Designing a minibinder for a Streptomyces DUF6896 protein

How does a small helical protein hold a surface that is both oily and charged? The target, a DUF6896 domain-containing protein from Streptomyces, mixes aromatic and aliphatic side chains with arginines and acids. A binder must cover the nonpolar groups while leaving the charged ones with partners or access to water.

Target sequence: MSQSNQAAVCVRSFLRYRTFIRAALMVNYPQFDMLEHVLKAVRAGELERRGQTDGGFSYTVHGRGYRMVGPDGAEIELDLLLDGSEAFDTWRLEVFARSIRMSPVPSKEDLMQVCRDMTQGGVLDEPEPGWFHFIE

Starting binder: MSIKEVLDYLEKEVKKRIKDKEDRELAESGLKYMRKLAKKIEENPSSKDRSRLMGRIEDLNFLIAAYS

The predicted pose of the binder on its target:
Amino acid sequence: MSQSNQAAVCVRSFLRYRTFIRAALMVNYPQFDMLEHVLKAVRAGELERRGQTDGGFSYTVHGRGYRMVGPDGAEIELDLLLDGSEAFDTWRLEVFARSIRMSPVPSKEDLMQVCRDMTQGGVLDEPEPGWFHFIE
Amino acid sequence: MSIKEVLDYLEKEVKKRIKDKEDRELAESGLKYMRKLAKKIEENPSSKDRSRLMGRIEDLNFLIAAYS
């Protein structure tokens, strides 16, 4: 298995992870950008809106916001607006690969190439160099 | 909880829980960028910058959780 195959797995797994997380989020602004993506993510991932654990920290929906709950029960309440289609870069992908213990960890270069290939294939958009969006 | 308080919390958790040198260096470089974004958002709010900041917060949080 080459590192480029691991990079493709990383990117696809990240997009699924993000979809589940984004489906649980409520935001104050710009919340209209979030609504369509949340609905699509819920249908695609069959994610419940009442919160879903996807690691040591979990997210719950509180009206128009969300709360992070640590593995020891500590809570961090966020009053942040999220765009469910916001861009990601290779830093996010590399952190994600390490979080799910991929071995080997895909290189930044392989991750970039996969994202560029997926952009050519119409799956992603690259509105700024090195920043990608999932096209739905 | 303010953005600054979130970043302060994450920094403490990185130092406390992330043992691997490469993971820690990646996390710390990300925190530096997040603090720059937080300052930029405070001075000139934009949905793009807020989305980028929140995305990094979520991903770093997930990495910290992997050390539980």

The binder has 68 residues and meets the target mainly through its third helix, with help from its second. All structures here are computed, and ranking better or worse reflects a forecast of binding, never a measurement. Each round edits the parent sequence, the best design so far, and is compared with it.

1. What happens with phenylalanine in place of Tyr9, in the binder's first helix, and tyrosine in place of Lys48, in its third? The pair ranks better and becomes the parent sequence. The binder shifts, and position 9 moves from the target's Phe57 to its Tyr29. Position 48 trades a salt bridge with the target's Glu128 for packing against Ala87, Pro127 and Glu128. Added nonpolar contact may help, but neither edit can be credited alone.

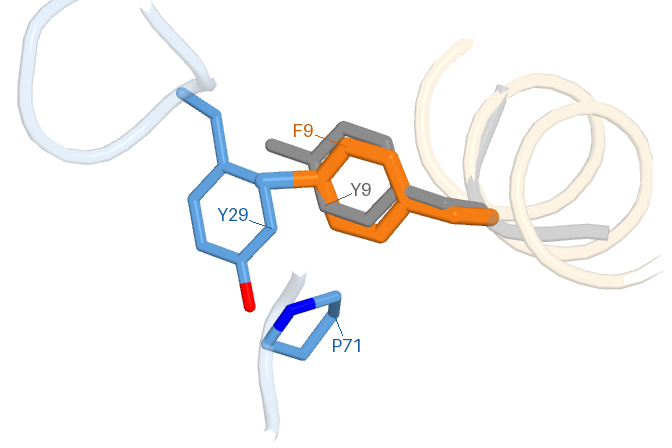
Phenylalanine (orange) in place of Tyr9 (gray, old binder overlaid on the new pose), with the target's Tyr29 and Pro71 in blue. The close-ups each come from a single predicted structure, whose polar contacts are dashed; only those that persist from model to model count as bonds in the text.

2. How does threonine in place of Phe62, in the third helix, fare? It ranks about the same, so the parent sequence stays. Phenylalanine rests among the target's Ile21, Phe96, Ser99 and Ile100. Threonine instead hydrogen-bonds to the target's Tyr17 in a shifted pose, which may offset the lost packing.

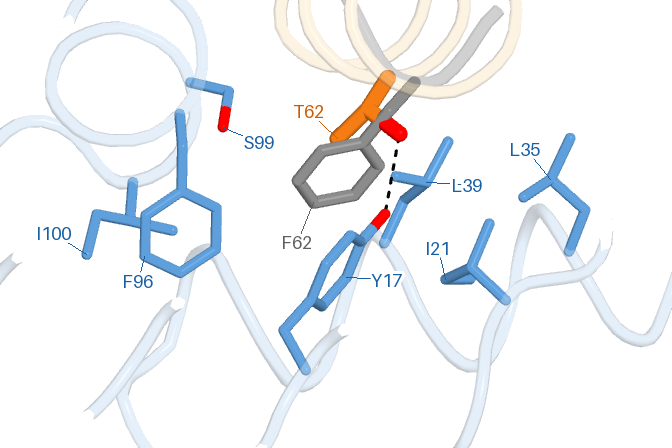
Threonine in place of Phe62, with the target's Tyr17, Ile21, Phe96 and Ile100.

3. What about glycine in place of the neighboring Leu63? The design ranks far worse and has no reliable modelled placement. Leucine lies against the target's Val95, Arg98 and Ser99, with a backbone hydrogen bond to Ser99. Glycine removes the side chain and tends to loosen helices, and either effect could matter.

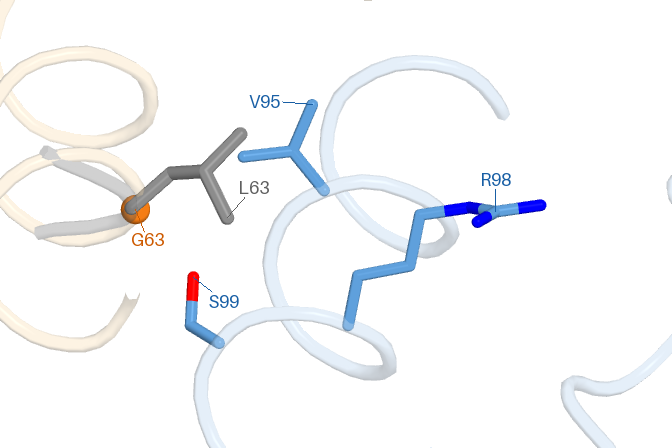
Glycine in place of Leu63, overlaid on the parent's pose beside the target's Val95, Arg98 and Ser99.

4. What follows from histidine in place of Arg17, in the first helix, and aspartate in place of Glu58, in the third? Together they rank worse. Neither residue at 17 touches the target consistently. Glu58 forms a salt bridge with the target's Arg22, whereas Asp58 pairs with its Arg18 as the binder moves. This round cannot separate the two edits.

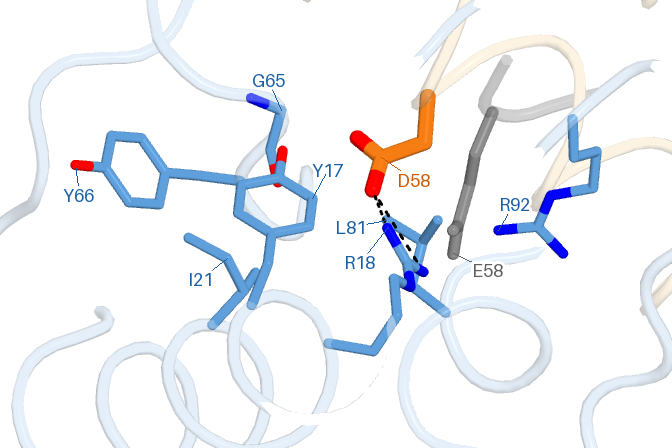
Aspartate in place of Glu58, with the target's Tyr17, Arg18, Ile21 and Arg92.

5. Does glutamate in place of Asn61, in the third helix, make a difference? The ranking hardly moves. Both side chains touch the target's Leu25, so the added length and charge find no new partner. Elsewhere the binder's Ser68 gains a hydrogen bond to the target's Glu36, with no evident benefit.

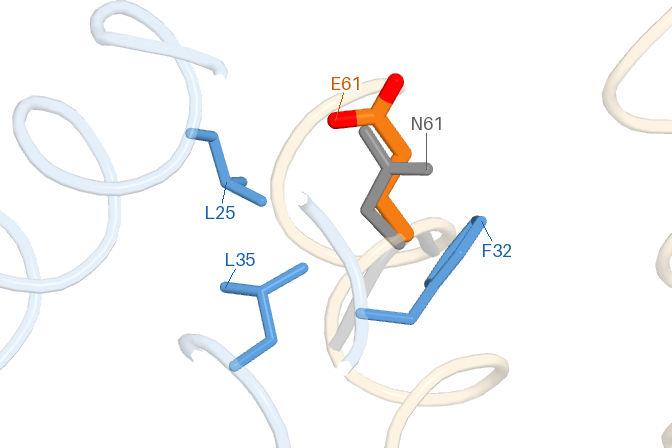
Glutamate in place of Asn61, with the target's Leu25, Phe32 and Leu35.

6. And glutamine in place of Asn61? This ranks better and is carried forward. Glutamine keeps the contact with the target's Leu25 and also reaches Tyr29 and Phe32. Since glutamate is similar in length, the likely lesson is that this nonpolar patch favors reach without charge.

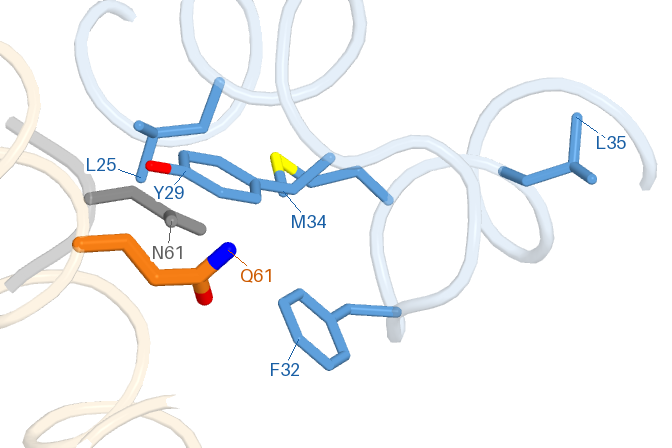
Glutamine in place of Asn61, with the target's Leu25, Tyr29 and Phe32.

7. What does tyrosine do in place of Ala66, near the end of the third helix? It ranks far worse. Alanine sits against the target's Ser99, and its backbone hydrogen-bonds to Arg101. Tyrosine only grazes them, suggesting that the ring prevents a close approach.

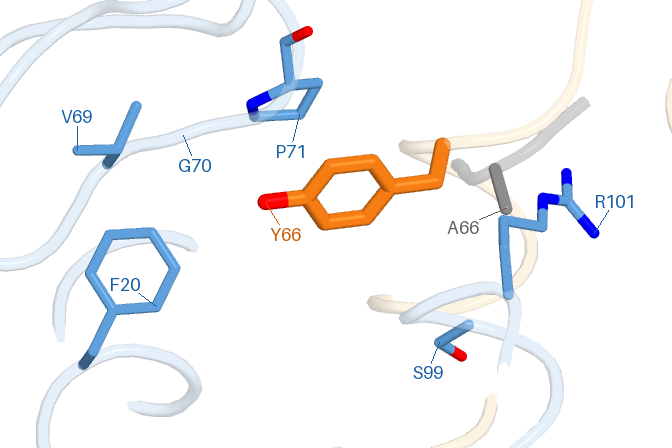
Tyrosine in place of Ala66, with the target's Ser99 and Arg101.

8. How does the binder respond to proline in place of Glu58? The result ranks far worse, and its position on the target is uncertain. Glutamate lies along the target's Arg22 and Leu25 and pairs with Arg22's charge. Proline cannot form that salt bridge, and, probably more important, it lacks the backbone hydrogen needed in mid-helix.

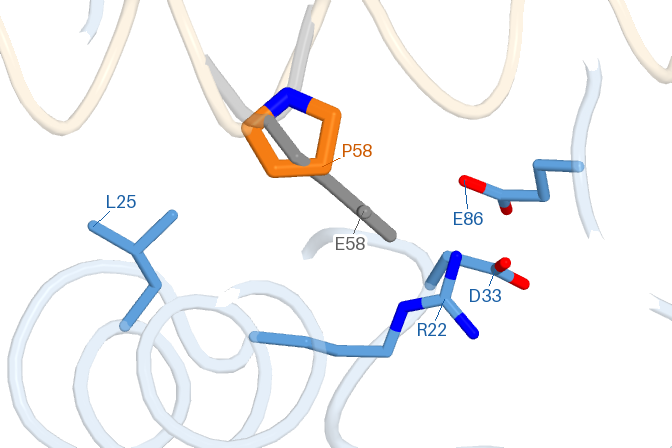
Proline in place of Glu58, overlaid on the parent's pose beside the target's Arg22, Leu25 and Glu86.

9. Where does tryptophan in place of Phe62 lead? The variant ranks worse. The larger ring leaves the target's pocket around Ile21 and Phe96, hydrogen-bonding to Tyr17 and touching Tyr59. The binder shifts, and its Glu58 loses the salt bridge to the target's Arg22. The pocket may be too small for tryptophan.

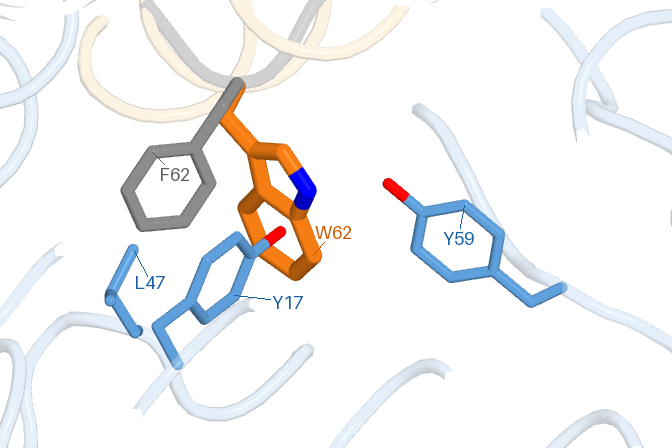
Tryptophan in place of Phe62, with the old binder overlaid on the new pose and the target's Tyr17, Leu47 and Tyr59.

10. What of tyrosine in place of Phe62? It also ranks worse. Tyrosine gives up the pocket and only brushes the target's Arg18 and Ser99, while the binder's Gln61 loses touch with the target's Tyr29 and Phe32. The hydroxyl may be hard to bury. Because threonine is tolerated, excess bulk seems a likelier problem than polarity alone.

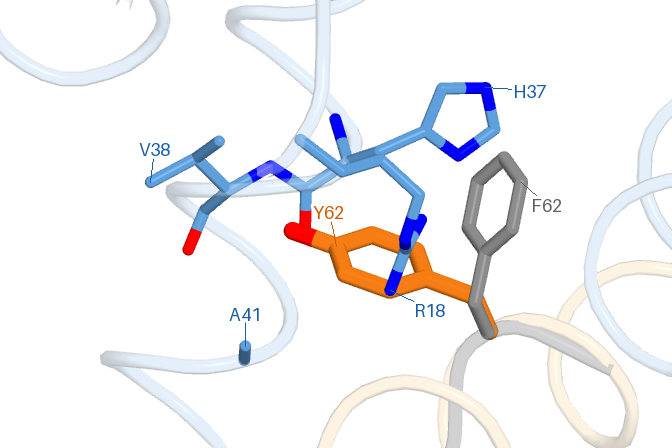
Tyrosine in place of Phe62, with the old binder overlaid on the new pose and the target's Arg18, His37 and Val38.

11. What comes of isoleucine in place of Leu63 and valine in place of Ile64? The combination ranks far worse, with no dependable binding arrangement. Leu63 covers the target's Val95, Arg98 and Ser99, while Ile64 has no lasting target contact. Isoleucine branches nearer the backbone than leucine and may fit poorly, although valine could contribute by weakening the binder's fold.

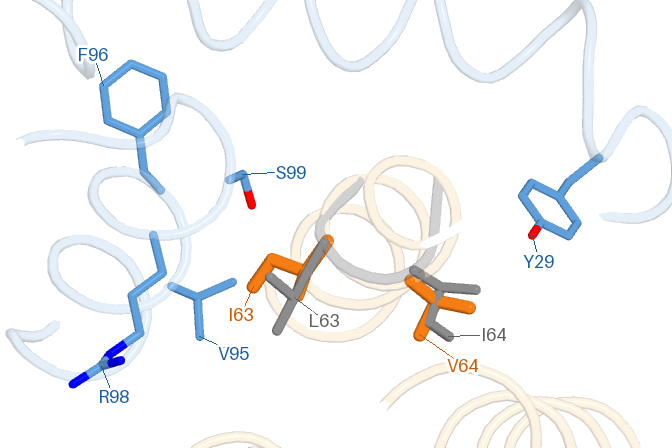
Isoleucine and valine in place of Leu63 and Ile64, overlaid on the parent's pose near the target's Val95, Arg98 and Ser99.

12. How does serine in place of Gln61 compare? It ranks worse. Serine keeps contact with the target's Tyr29 but loses Leu25 and Phe32. New contacts elsewhere, including the binder's Leu10 against that Phe32, apparently do not compensate, which again suggests that reach matters here.

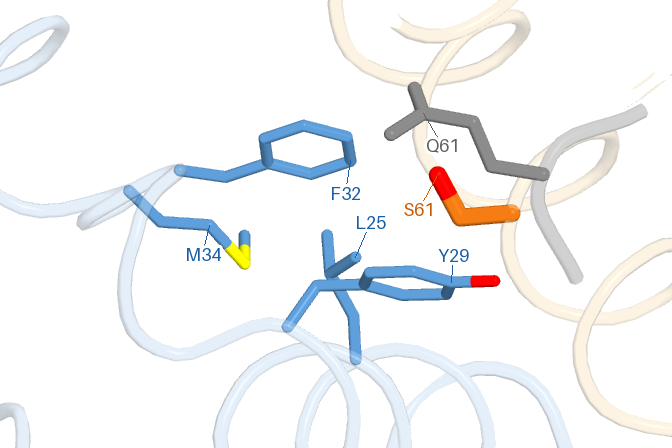
Serine in place of Gln61, with the target's Leu25, Tyr29 and Phe32.

13. What changes with tyrosine in place of Glu58? The design ranks level with the parent sequence, which is kept. Tyrosine still lies against the target's Arg22 and Leu25. The salt bridge disappears, but so does a close approach to the like-charged Glu86 of the target, and these effects may cancel.

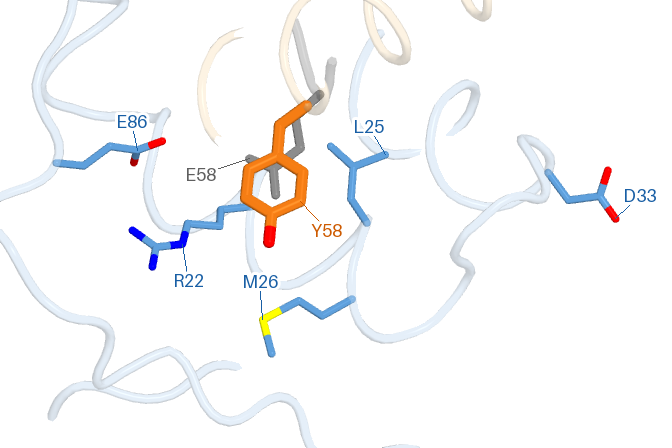
Tyrosine in place of Glu58, with the target's Arg22, Leu25 and Glu86.

14. What is the effect of tyrosine in place of Arg56, in the third helix? It ranks better and joins the parent sequence. Arginine forms a salt bridge with the target's Asp89 and touches Trp91 and Arg92. Tyrosine hydrogen-bonds to Asp89, keeps those neighbors and adds Trp131. Its ring probably suits the tryptophans while its hydroxyl satisfies the acid. The binder's Arg52 also gains a salt bridge to the target's Glu128.

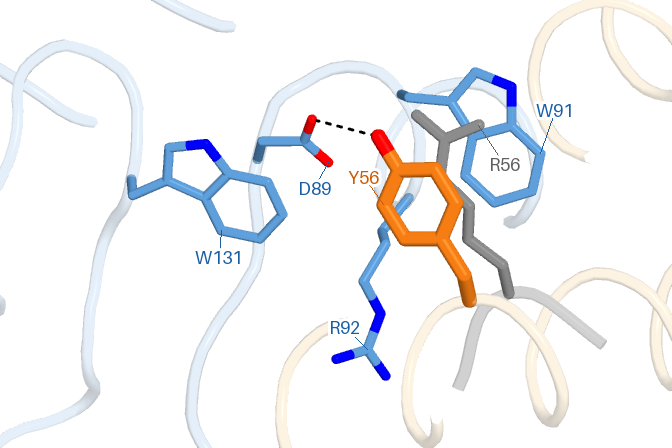
Tyrosine in place of Arg56, with the target's Asp89, Trp91, Arg92 and Trp131.

15. Does aspartate in place of Ser29, in the second helix, matter? The ranking is essentially unchanged, and the edit is set aside. Serine only skims the target's Trp91 and aspartate finds no regular partner, so this position appears peripheral.

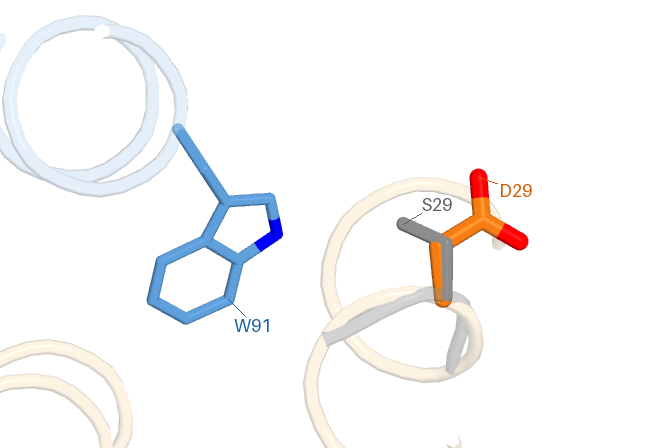
Aspartate in place of Ser29, with the target's Trp91.

16. What does aspartate in place of Glu58 do by itself? It ranks about the same and is not kept. The shorter acid still touches the target's Leu25 and pairs with Arg22, though it sits near Glu86. This casts suspicion on His17 in round 4, but the parent sequence has changed since then.

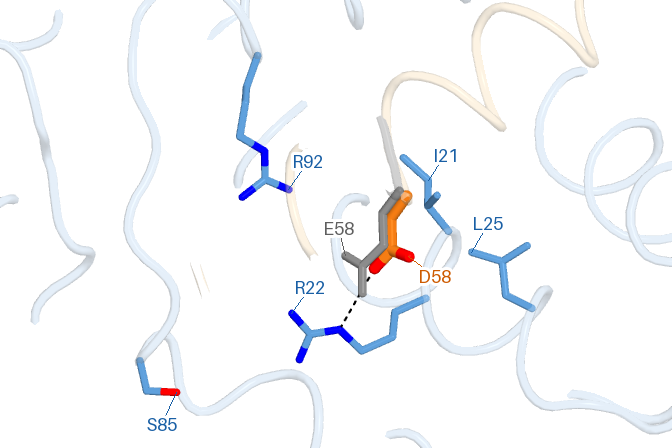
Aspartate in place of Glu58, with the target's Ile21, Arg22 and Leu25.

The best design comes from round 14 and carries Phe9, Tyr48, Tyr56 and Gln61. It ranks far better than the start, and its interface is modelled with confidence.

Final binder: MSIKEVLDFLEKEVKKRIKDKEDRELAESGLKYMRKLAKKIEENPSSYDRSRLMGYIEDLQFLIAAYS

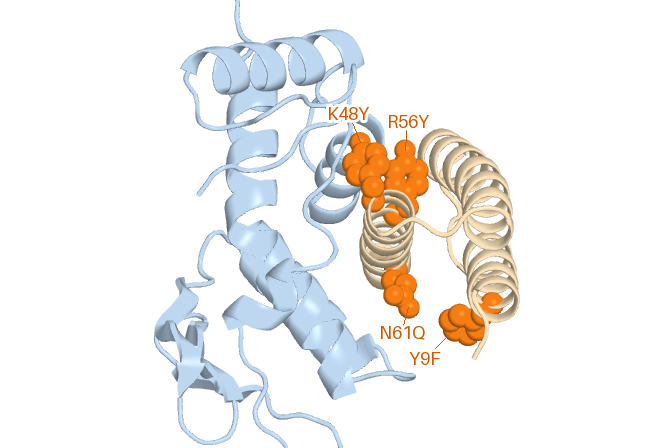
The final complex, with the target pale blue, the binder pale orange and side chains that differ from the start as orange spheres.

What does this target want? The predictions favor an intact third helix, with leucine at 63 against the target's Val95, Arg98 and Ser99, and a small residue at 66 beside Ser99 and Arg101. Phenylalanine at 62 fills the target's pocket around Ile21, Phe96 and Ile100, though threonine ranks similarly in another pose. Position 61 favors a long, neutral glutamine over the target's Leu25 and Phe32. Position 56 favors tyrosine, serving both the target's Asp89 and its Trp91 and Trp131. Position 58 accepts either acid, or tyrosine, beside the target's Arg22.

In the final model, the binder's Leu26 also covers the target's Trp91 and Val95, while Glu22, Asp23 and Asp59 pair with target arginines. These are untested by edits, and Phe9 and Tyr48 are supported only as a pair. The predictions argue against proline at 58, serine at 61, rings larger than phenylalanine at 62, glycine at 63, isoleucine at 63 combined with valine at 64, and a bulky ring at 66.